# Recognizing an acidic surface on a helix-turn-helix regulator

A surface rich in carboxylates poses a problem of solvation: each charged group that a binder covers gives up water and needs a polar partner in return. The site considered here, on a bacterial helix-turn-helix transcriptional regulator, mixed glutamates and an aspartate with methionines, leucines and a few arginines, spread over helices, strands and loops. The binder was a nanobody. None of its variants was made or assayed, and all structures and binding effects were computed.

Target sequence: MLFCVAMKPYSHPEPQDVTLPTVMQALSDPCRIEILRALMEEGELACGDIPLDISKATRSHHFAVLREAGLVLTRTEGTRCMTSVRTEEMEKRFPGLLDLVMREKAKKTGKKPAAKSL

Starting nanobody: EVQLVESGGGVVQPGRSLRLSCAASGFTFRLYLMHWVRQAPGKGLEWIGNINGREITNYNPSLKSLVTISRDDSTNTLYLQMNSLRAEDTAIYYCARKEIASPGGSGYYWGKGTLVTVSS

A model of the two together, with the target as the first chain:
């Protein structure tokens, strides 16, 4: 299944068009906070590589919510959907927001990302 | 512009220790996962480890007992401490940060590297 390549180009809002309530709503779910933390820890991940115990449809929804809030950028790499945090843009728009996300403790999934060479 | 500058390399005797530095600029250093990687002559890249903005580290299991990665977010500096150096640790050492690309590409920002030569 070609979730990222076969559908349509991803749309990403300009940071100045994103409101604080929109960002706060995107962060109001523990799964979305875990997604952001994993992305901050790894820099960029395929959407399916984040260890969440949720359906594929729910996972896709969470990434869309984060993307529409300006928090993440999604690009295609072959048949894979690669996602990263829009770190500099969000820090400029909302100073300290990402620091707050990283400070809040989240439950461990019991797995660590594999050690990787570049 | 993102810049990474490694320093502290040189010629050292086997069994000695060495600390490498990586000066970072052009980005909000405290928010990024940073990596150390090395490349021995004629070999591929070997990942040494990383450290995130909360100072949580992960290491290549084969090097874990020999290296320590740290960071100083007040000076935007990444460090690699290496102990009990061996001839096989001779390599060019790089610090790296994931390139957060706009749609269409991704990669890493690298420094020019610093050469460590372990020889008697």
């Amino acid at each position: 299944m070609l979730f990222c390549v076969a559908m349509k180009p991803y749309s990403h809002p300009e940071p100045q068009d994103v409101t604080l309530p929109t960002v706060m709503q995107a962060l109001s779910d523990p799964c979305r906070i875990e997604i952001l933390r994993a992305l901050m820890e790894e820099g960029e991940l395929a959407c399916g590589d984040i260890p969440l115990d949720i359906s594929k449809a729910t996972r896709s929804h969470h990434f869309a919510v984060l993307r529409e809030a300006g928090l993440v950028l999604t690009r295609t790499e072959g048949t894979r959907c690669m996602t990263s945090v829009r770190t500099e843009e969000m820090e400029k728009r909302f100073p300290g927001l990402l620091d707050l996300v990283m400070r809040e403790k989240a439950k461990k999934t019991g797995k660590k990302p594999a050690a990787k060479s570049l | 512009e993102v810049q990474l500058v490694e320093s502290g390399g040189g010629v050292v005797q086997p069994g000695r220790s060495l600390r490498l530095s990586c000066a970072a600029s052009g980005f909000t250093f405290r928010l990024y996962l940073m990596h150390w990687v090395r490349q021995a002559p004629g070999k591929g890249l070997e990942w040494i480890g990383n450290i995130n903005g909360r100072e949580i580290t992960n290491y290549n299991p084969s090097l874990k007992s020999l290296v320590t990665i740290s960071r100083d977010d007040s000076t935007n500096t990444l460090y690699l401490q290496m102990n009990s150096l061996r001839a096989e640790d001779t390599a060019i050492y790089y610090c790296a940060r994931k390139e957060i690309a706009s749609p269409g590409g991704s990669g890493y920002y690298w420094g020019k590297g610093t050469l460590v030569t372990v020889s008697s």

Residues are numbered sequentially along each chain, without an antibody numbering scheme. Each variant was compared with the parent sequence, meaning the best design up to that point.

## The binding loops against the target's helices and strands

The paired mutations N52D and S102D gave weaker predicted binding. In the parent sequence, N52 in CDR2 only grazed target E41, and S102 in CDR3 had no lasting partner. The variant could not be placed reliably on the target. Added negative charge may have been unwelcome on this acidic surface, but the effects of the mutations were not separated.

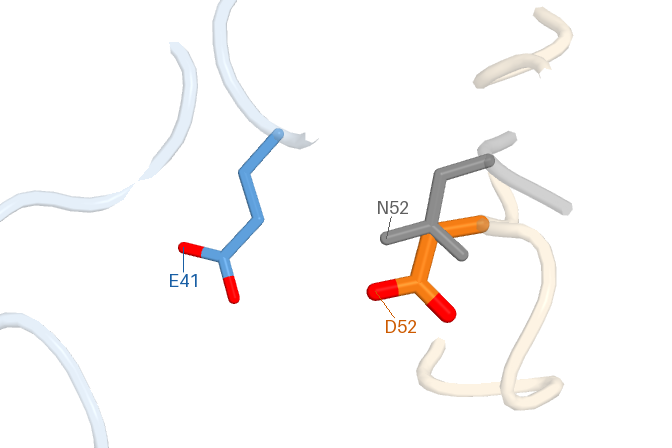
N52D is shown near target E41, with the old side chain in gray, the new one in orange and target residues in blue. Only one of the repeated predictions is pictured each time, with dashes for its possible hydrogen bonds; the discussion ignores those that don't recur across predictions.

The T28V variant was expected to be a weaker binder. T28, in CDR1, had been hydrogen-bonded to target E88, whereas the valine variant had no dependable modelled arrangement. Valine resembles threonine in size but lacks its hydroxyl, which suggested that the polar group mattered.

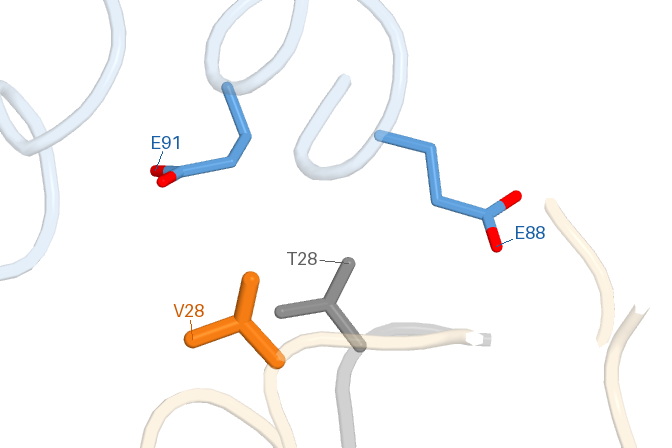
T28V is shown with target E88 and E91.

With A101G in CDR3, predicted binding was much stronger. Alanine had made only glancing contact with target L73, while glycine formed a backbone hydrogen bond to S84 in a target strand. Binder R54 also gained a hydrogen bond to the backbone of target K105. Removing the methyl group probably gave the loop the room or freedom to meet the strand. This variant became the parent sequence.

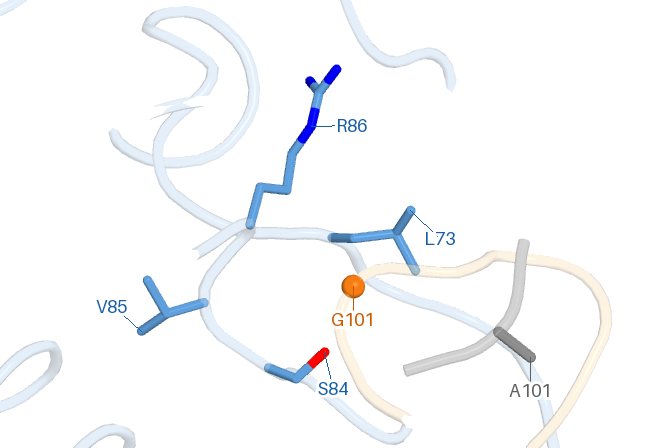
A101G is shown with target L73, S84, V85 and R86, the old binder overlaid on the new pose.

Further along CDR3, P103R made predicted binding much weaker. Proline had rested against target L73, but arginine found no persistent partner. The nanobody shifted, losing the hydrogen bonds from its G101 to target S84 and from its R54 to target K105. The proline ring may have supplied both a nonpolar contact and a useful constraint on the loop.

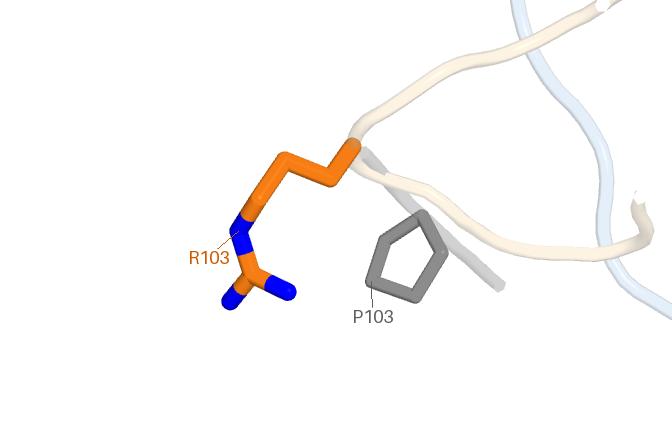
P103R is shown with the old binder overlaid on the new pose.

A variant combining R54W in CDR2 with G101V was expected to be a weaker binder. R54 had lain against target M102 and K105 and hydrogen-bonded to their backbone; tryptophan instead packed against target M40 and M102. Valine lost the glycine's bond to target S84. In the shifted complex, binder S106 gained a hydrogen bond to target R75, but binder L31 and P103 left target L98 and L73, respectively. Crowding at position 101 would fit the alanine result, although R54W may also have contributed.

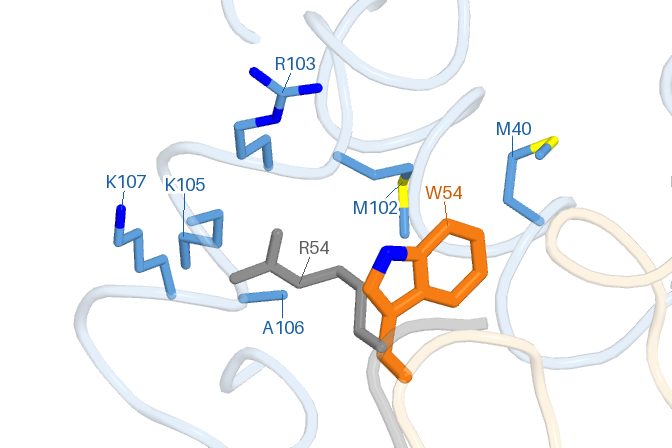
R54W is shown with target M40, M102, R103, K105, A106 and K107.

## Around the target's acidic loop and neighboring strand

Predicted binding was much weaker after I100Q in CDR3. Isoleucine had packed against target S84, and glutamine hydrogen-bonded to target T87 instead. Binder Y32 gained a bond to the backbone of target E88, but binder L31 lost target L98 and binder R54 lost target K105. The new hydrogen bonds apparently did not repay the lost packing and the cost of desolvating an amide.

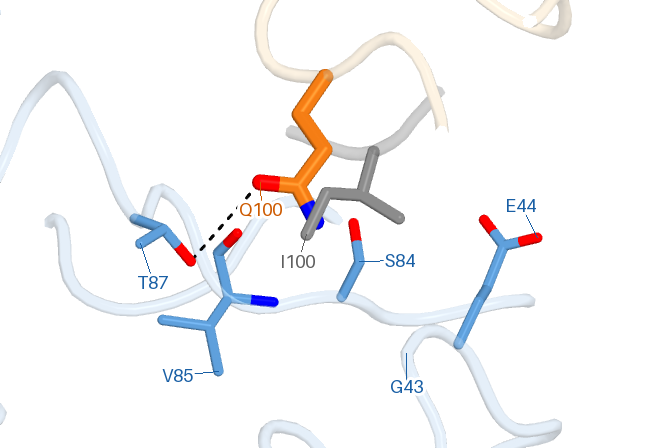
I100Q is shown with target G43, E44, S84, V85 and T87.

The CDR1 mutation L33D led to weaker predicted binding. Leucine had leaned on target E42, whereas aspartate scarcely reached target E41. As the nanobody moved, its K98 gave up a salt bridge with target E44 and gained a hydrogen bond to the backbone of target E42. Repulsion between the new carboxylate and this run of glutamates was a likely cause.

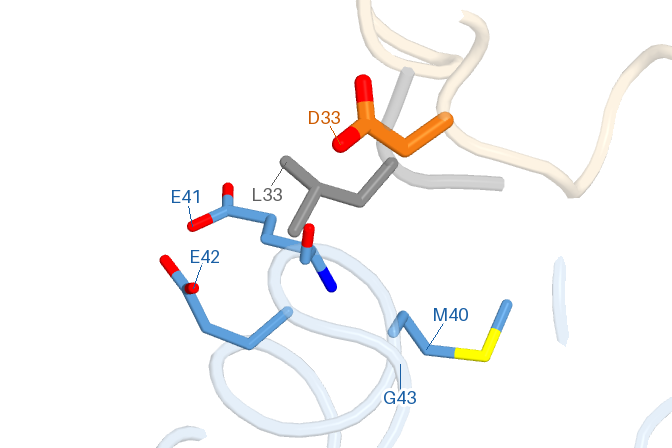
L33D is shown with target M40, E41, E42 and G43.

I100P was expected to give a much weaker binder. Proline still packed against target S84, as isoleucine had, but the nanobody sat differently. Its G101 lost the backbone bond to that serine, and its L33 and K98 no longer packed against target E42 and E44. Proline restricts the backbone, so it probably distorted the loop while keeping the local contact.

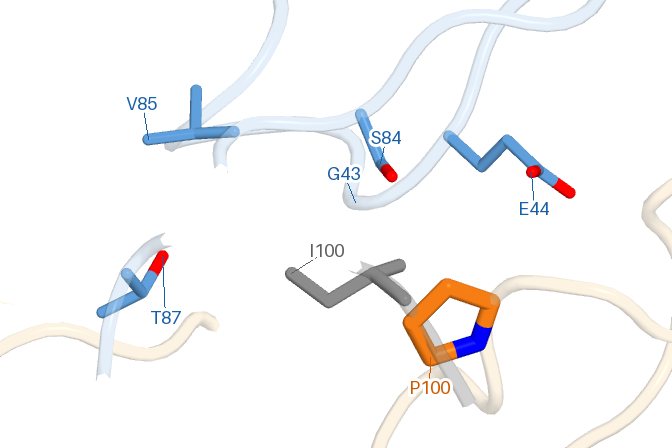
I100P is shown with target G43, E44, S84, V85 and T87.

## Charged side chains across the site

Predicted binding was weaker with R30K in CDR1. Arginine had formed salt bridges with target E91 and D99, and lysine retained only D99. The bond from binder R54 to the backbone of target K105 also disappeared. Positive charge alone seemed insufficient, since the broad guanidinium group can span carboxylates more readily than a lysine amine.

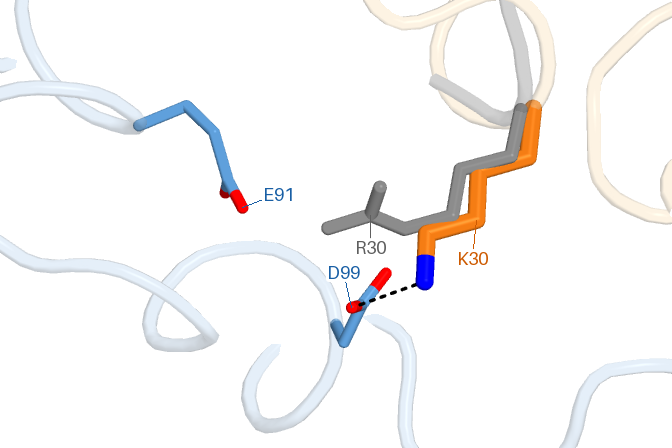
R30K is shown with target E91 and D99.

S102E left predicted binding essentially unchanged. Serine had brushed target L73 and R75, and glutamate brushed only L73, forming no salt bridge. Packing against target E44 passed from binder K98 to binder I100. Position 102 thus appeared peripheral and tolerated an acid, hinting that N52D had been the costlier half of the earlier pair, although aspartate and glutamate need not behave alike. The mutation was not kept.

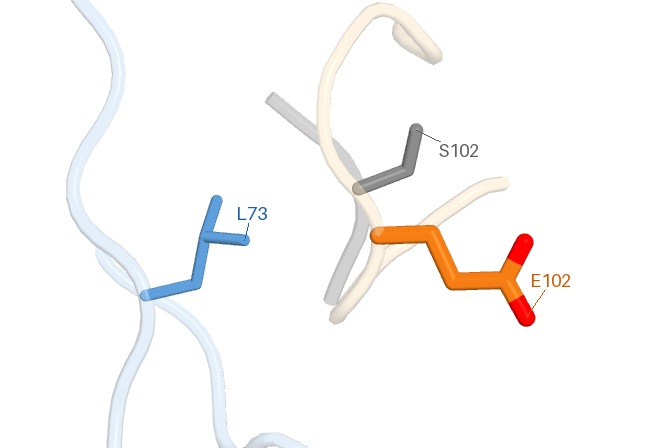
S102E is shown with target L73.

The variant carrying L33P and N58K was expected to be a stronger binder. Proline kept the leucine's packing against target E42 and added target G43. In CDR2, asparagine had touched target P113, whereas lysine formed a salt bridge with target E42. A compact nonpolar ring and a complementary charge both plausibly suited the acidic loop, but neither was examined alone. Both were carried into the parent sequence.

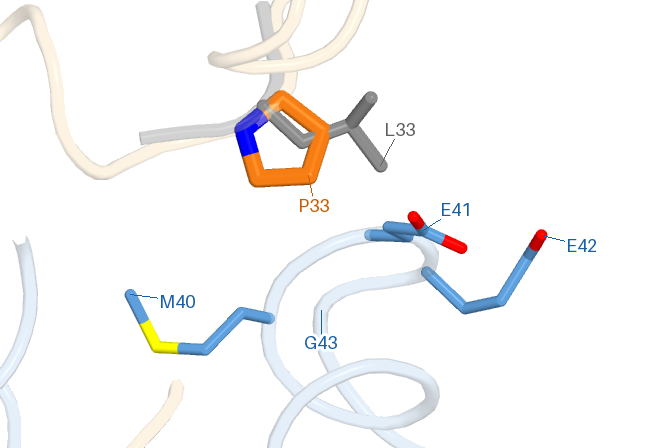
L33P is shown with target M40, E41, E42 and G43.

After S106G in CDR3, predicted binding was stronger. Serine and glycine each made only marginal contact with target R75, so the contacts did not explain the gain. Glycine may have eased a turn in the loop. It joined A101G, L33P and N58K in the parent sequence.

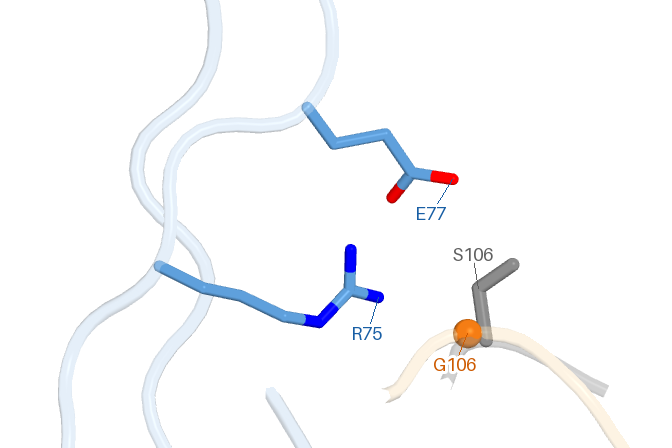
S106G is shown with target R75 and E77.

## CDR3 between the target's loop and strand

I100G gave weaker predicted binding. Isoleucine in this parent sequence packed against target G43 and S84, while glycine only skimmed target S84 and V85. Binder K98 lost its packing and salt bridge with target E44, though it also drew away from the like charge of target R75. The bulk at position 100 seemed to support the nearby ion pair as well as its own contacts.

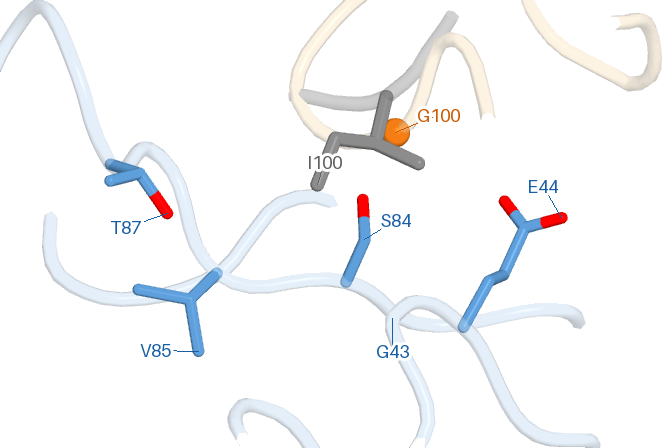
I100G is shown with target G43, E44, S84, V85 and T87.

The I100L variant was expected to bind about as well as the parent sequence. Leucine preserved the packing against target G43 and S84 and also reached target E44. Taken with glutamine, proline and glycine, this suggested a preference for a sizeable aliphatic side chain, with little regard for where it branched. Isoleucine was retained.

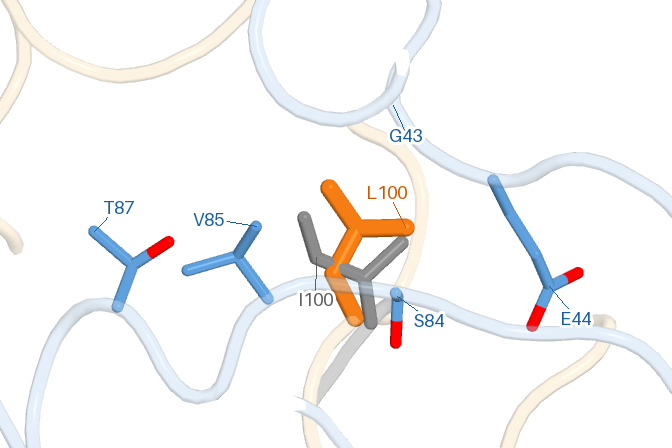
I100L is shown with target G43, E44, S84, V85 and T87.

## CDR1 on the helical face

With L31R, predicted binding was much weaker. Leucine had nestled among target M40, T87, E91 and L98. Arginine kept M40 and T87 and formed a salt bridge with target D99, but lost E91 and L98. Binder R54 also came close to the positive charge of target K105. Even on an acidic target, a new ion pair apparently could not compensate for placing a charge where a hydrophobic side chain had fitted.

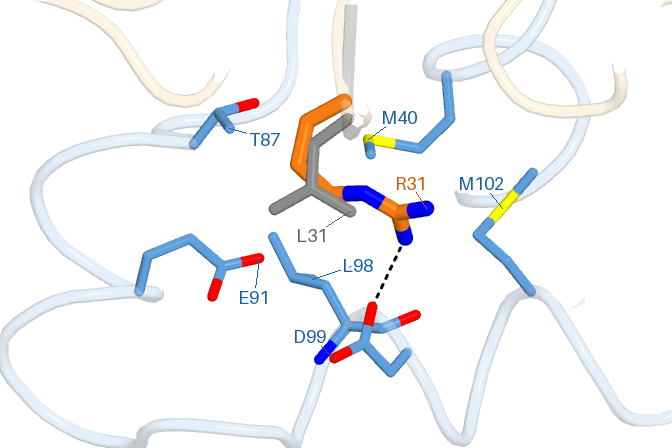
L31R is shown with target M40, T87, E91, L98, D99 and M102.

Together, F27N and R30Y were expected to make a much weaker binder. Phenylalanine had lightly touched target E88, and asparagine held no stable contact. Tyrosine replaced the arginine's salt bridges with a hydrogen bond to target E91 and packing against target D99. Binder T28 gained packing against target E88 but lost its backbone bond to it. Losing the ion pairs was probably costly, as R30K had suggested, although removing F27 may also have unsettled CDR1.

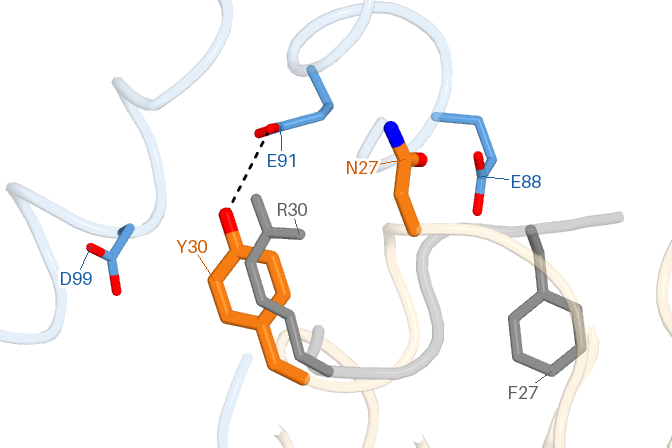
R30Y and F27N are shown with target E88, E91 and D99.

## The interface as a whole

The best design carried L33P, N58K, A101G and S106G. Its predicted binding was much stronger than that of the starting nanobody, and its interface was modelled with confidence.

Final nanobody: EVQLVESGGGVVQPGRSLRLSCAASGFTFRLYPMHWVRQAPGKGLEWIGNINGREITKYNPSLKSLVTISRDDSTNTLYLQMNSLRAEDTAIYYCARKEIGSPGGGGYYWGKGTLVTVSS

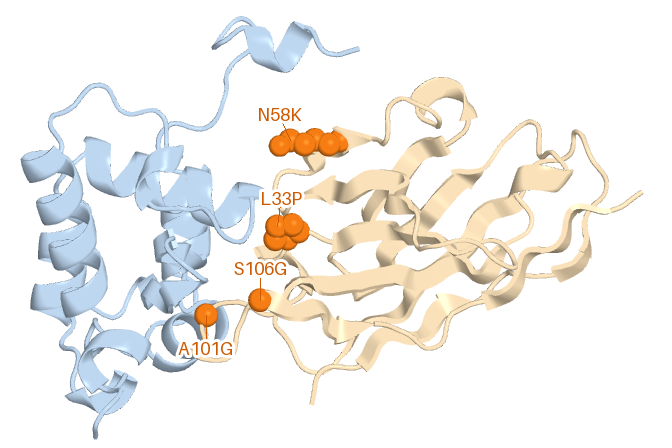
The whole final complex is shown with the target in pale blue, the binder in pale orange and the side chains that differ from the start as orange spheres.

On the target's helical face, the predictions favored a CDR1 with threonine at 28 to hydrogen-bond to target E88, arginine at 30 to span target E91 and D99, and leucine at 31 to pack between target M40 and L98. Binder Y32, never varied, also engaged target T87 and E88. At the acidic loop they favored proline at 33 together with lysine at 58, the latter paired with target E42, while binder K98 paired with target E44. In CDR3 they favored isoleucine or leucine at 100, glycine at 101 for the backbone bond to target S84, proline at 103 against target L73, and glycine at 106.

The predictions argued against an acid facing the target's glutamate-rich loop, arginine in place of the nonpolar residues at 31 or 103, and glutamine, glycine or proline at 100. They favored positive charge where it could reach a carboxylate without displacing hydrophobic packing, and a CDR3 backbone able to approach the target's strand.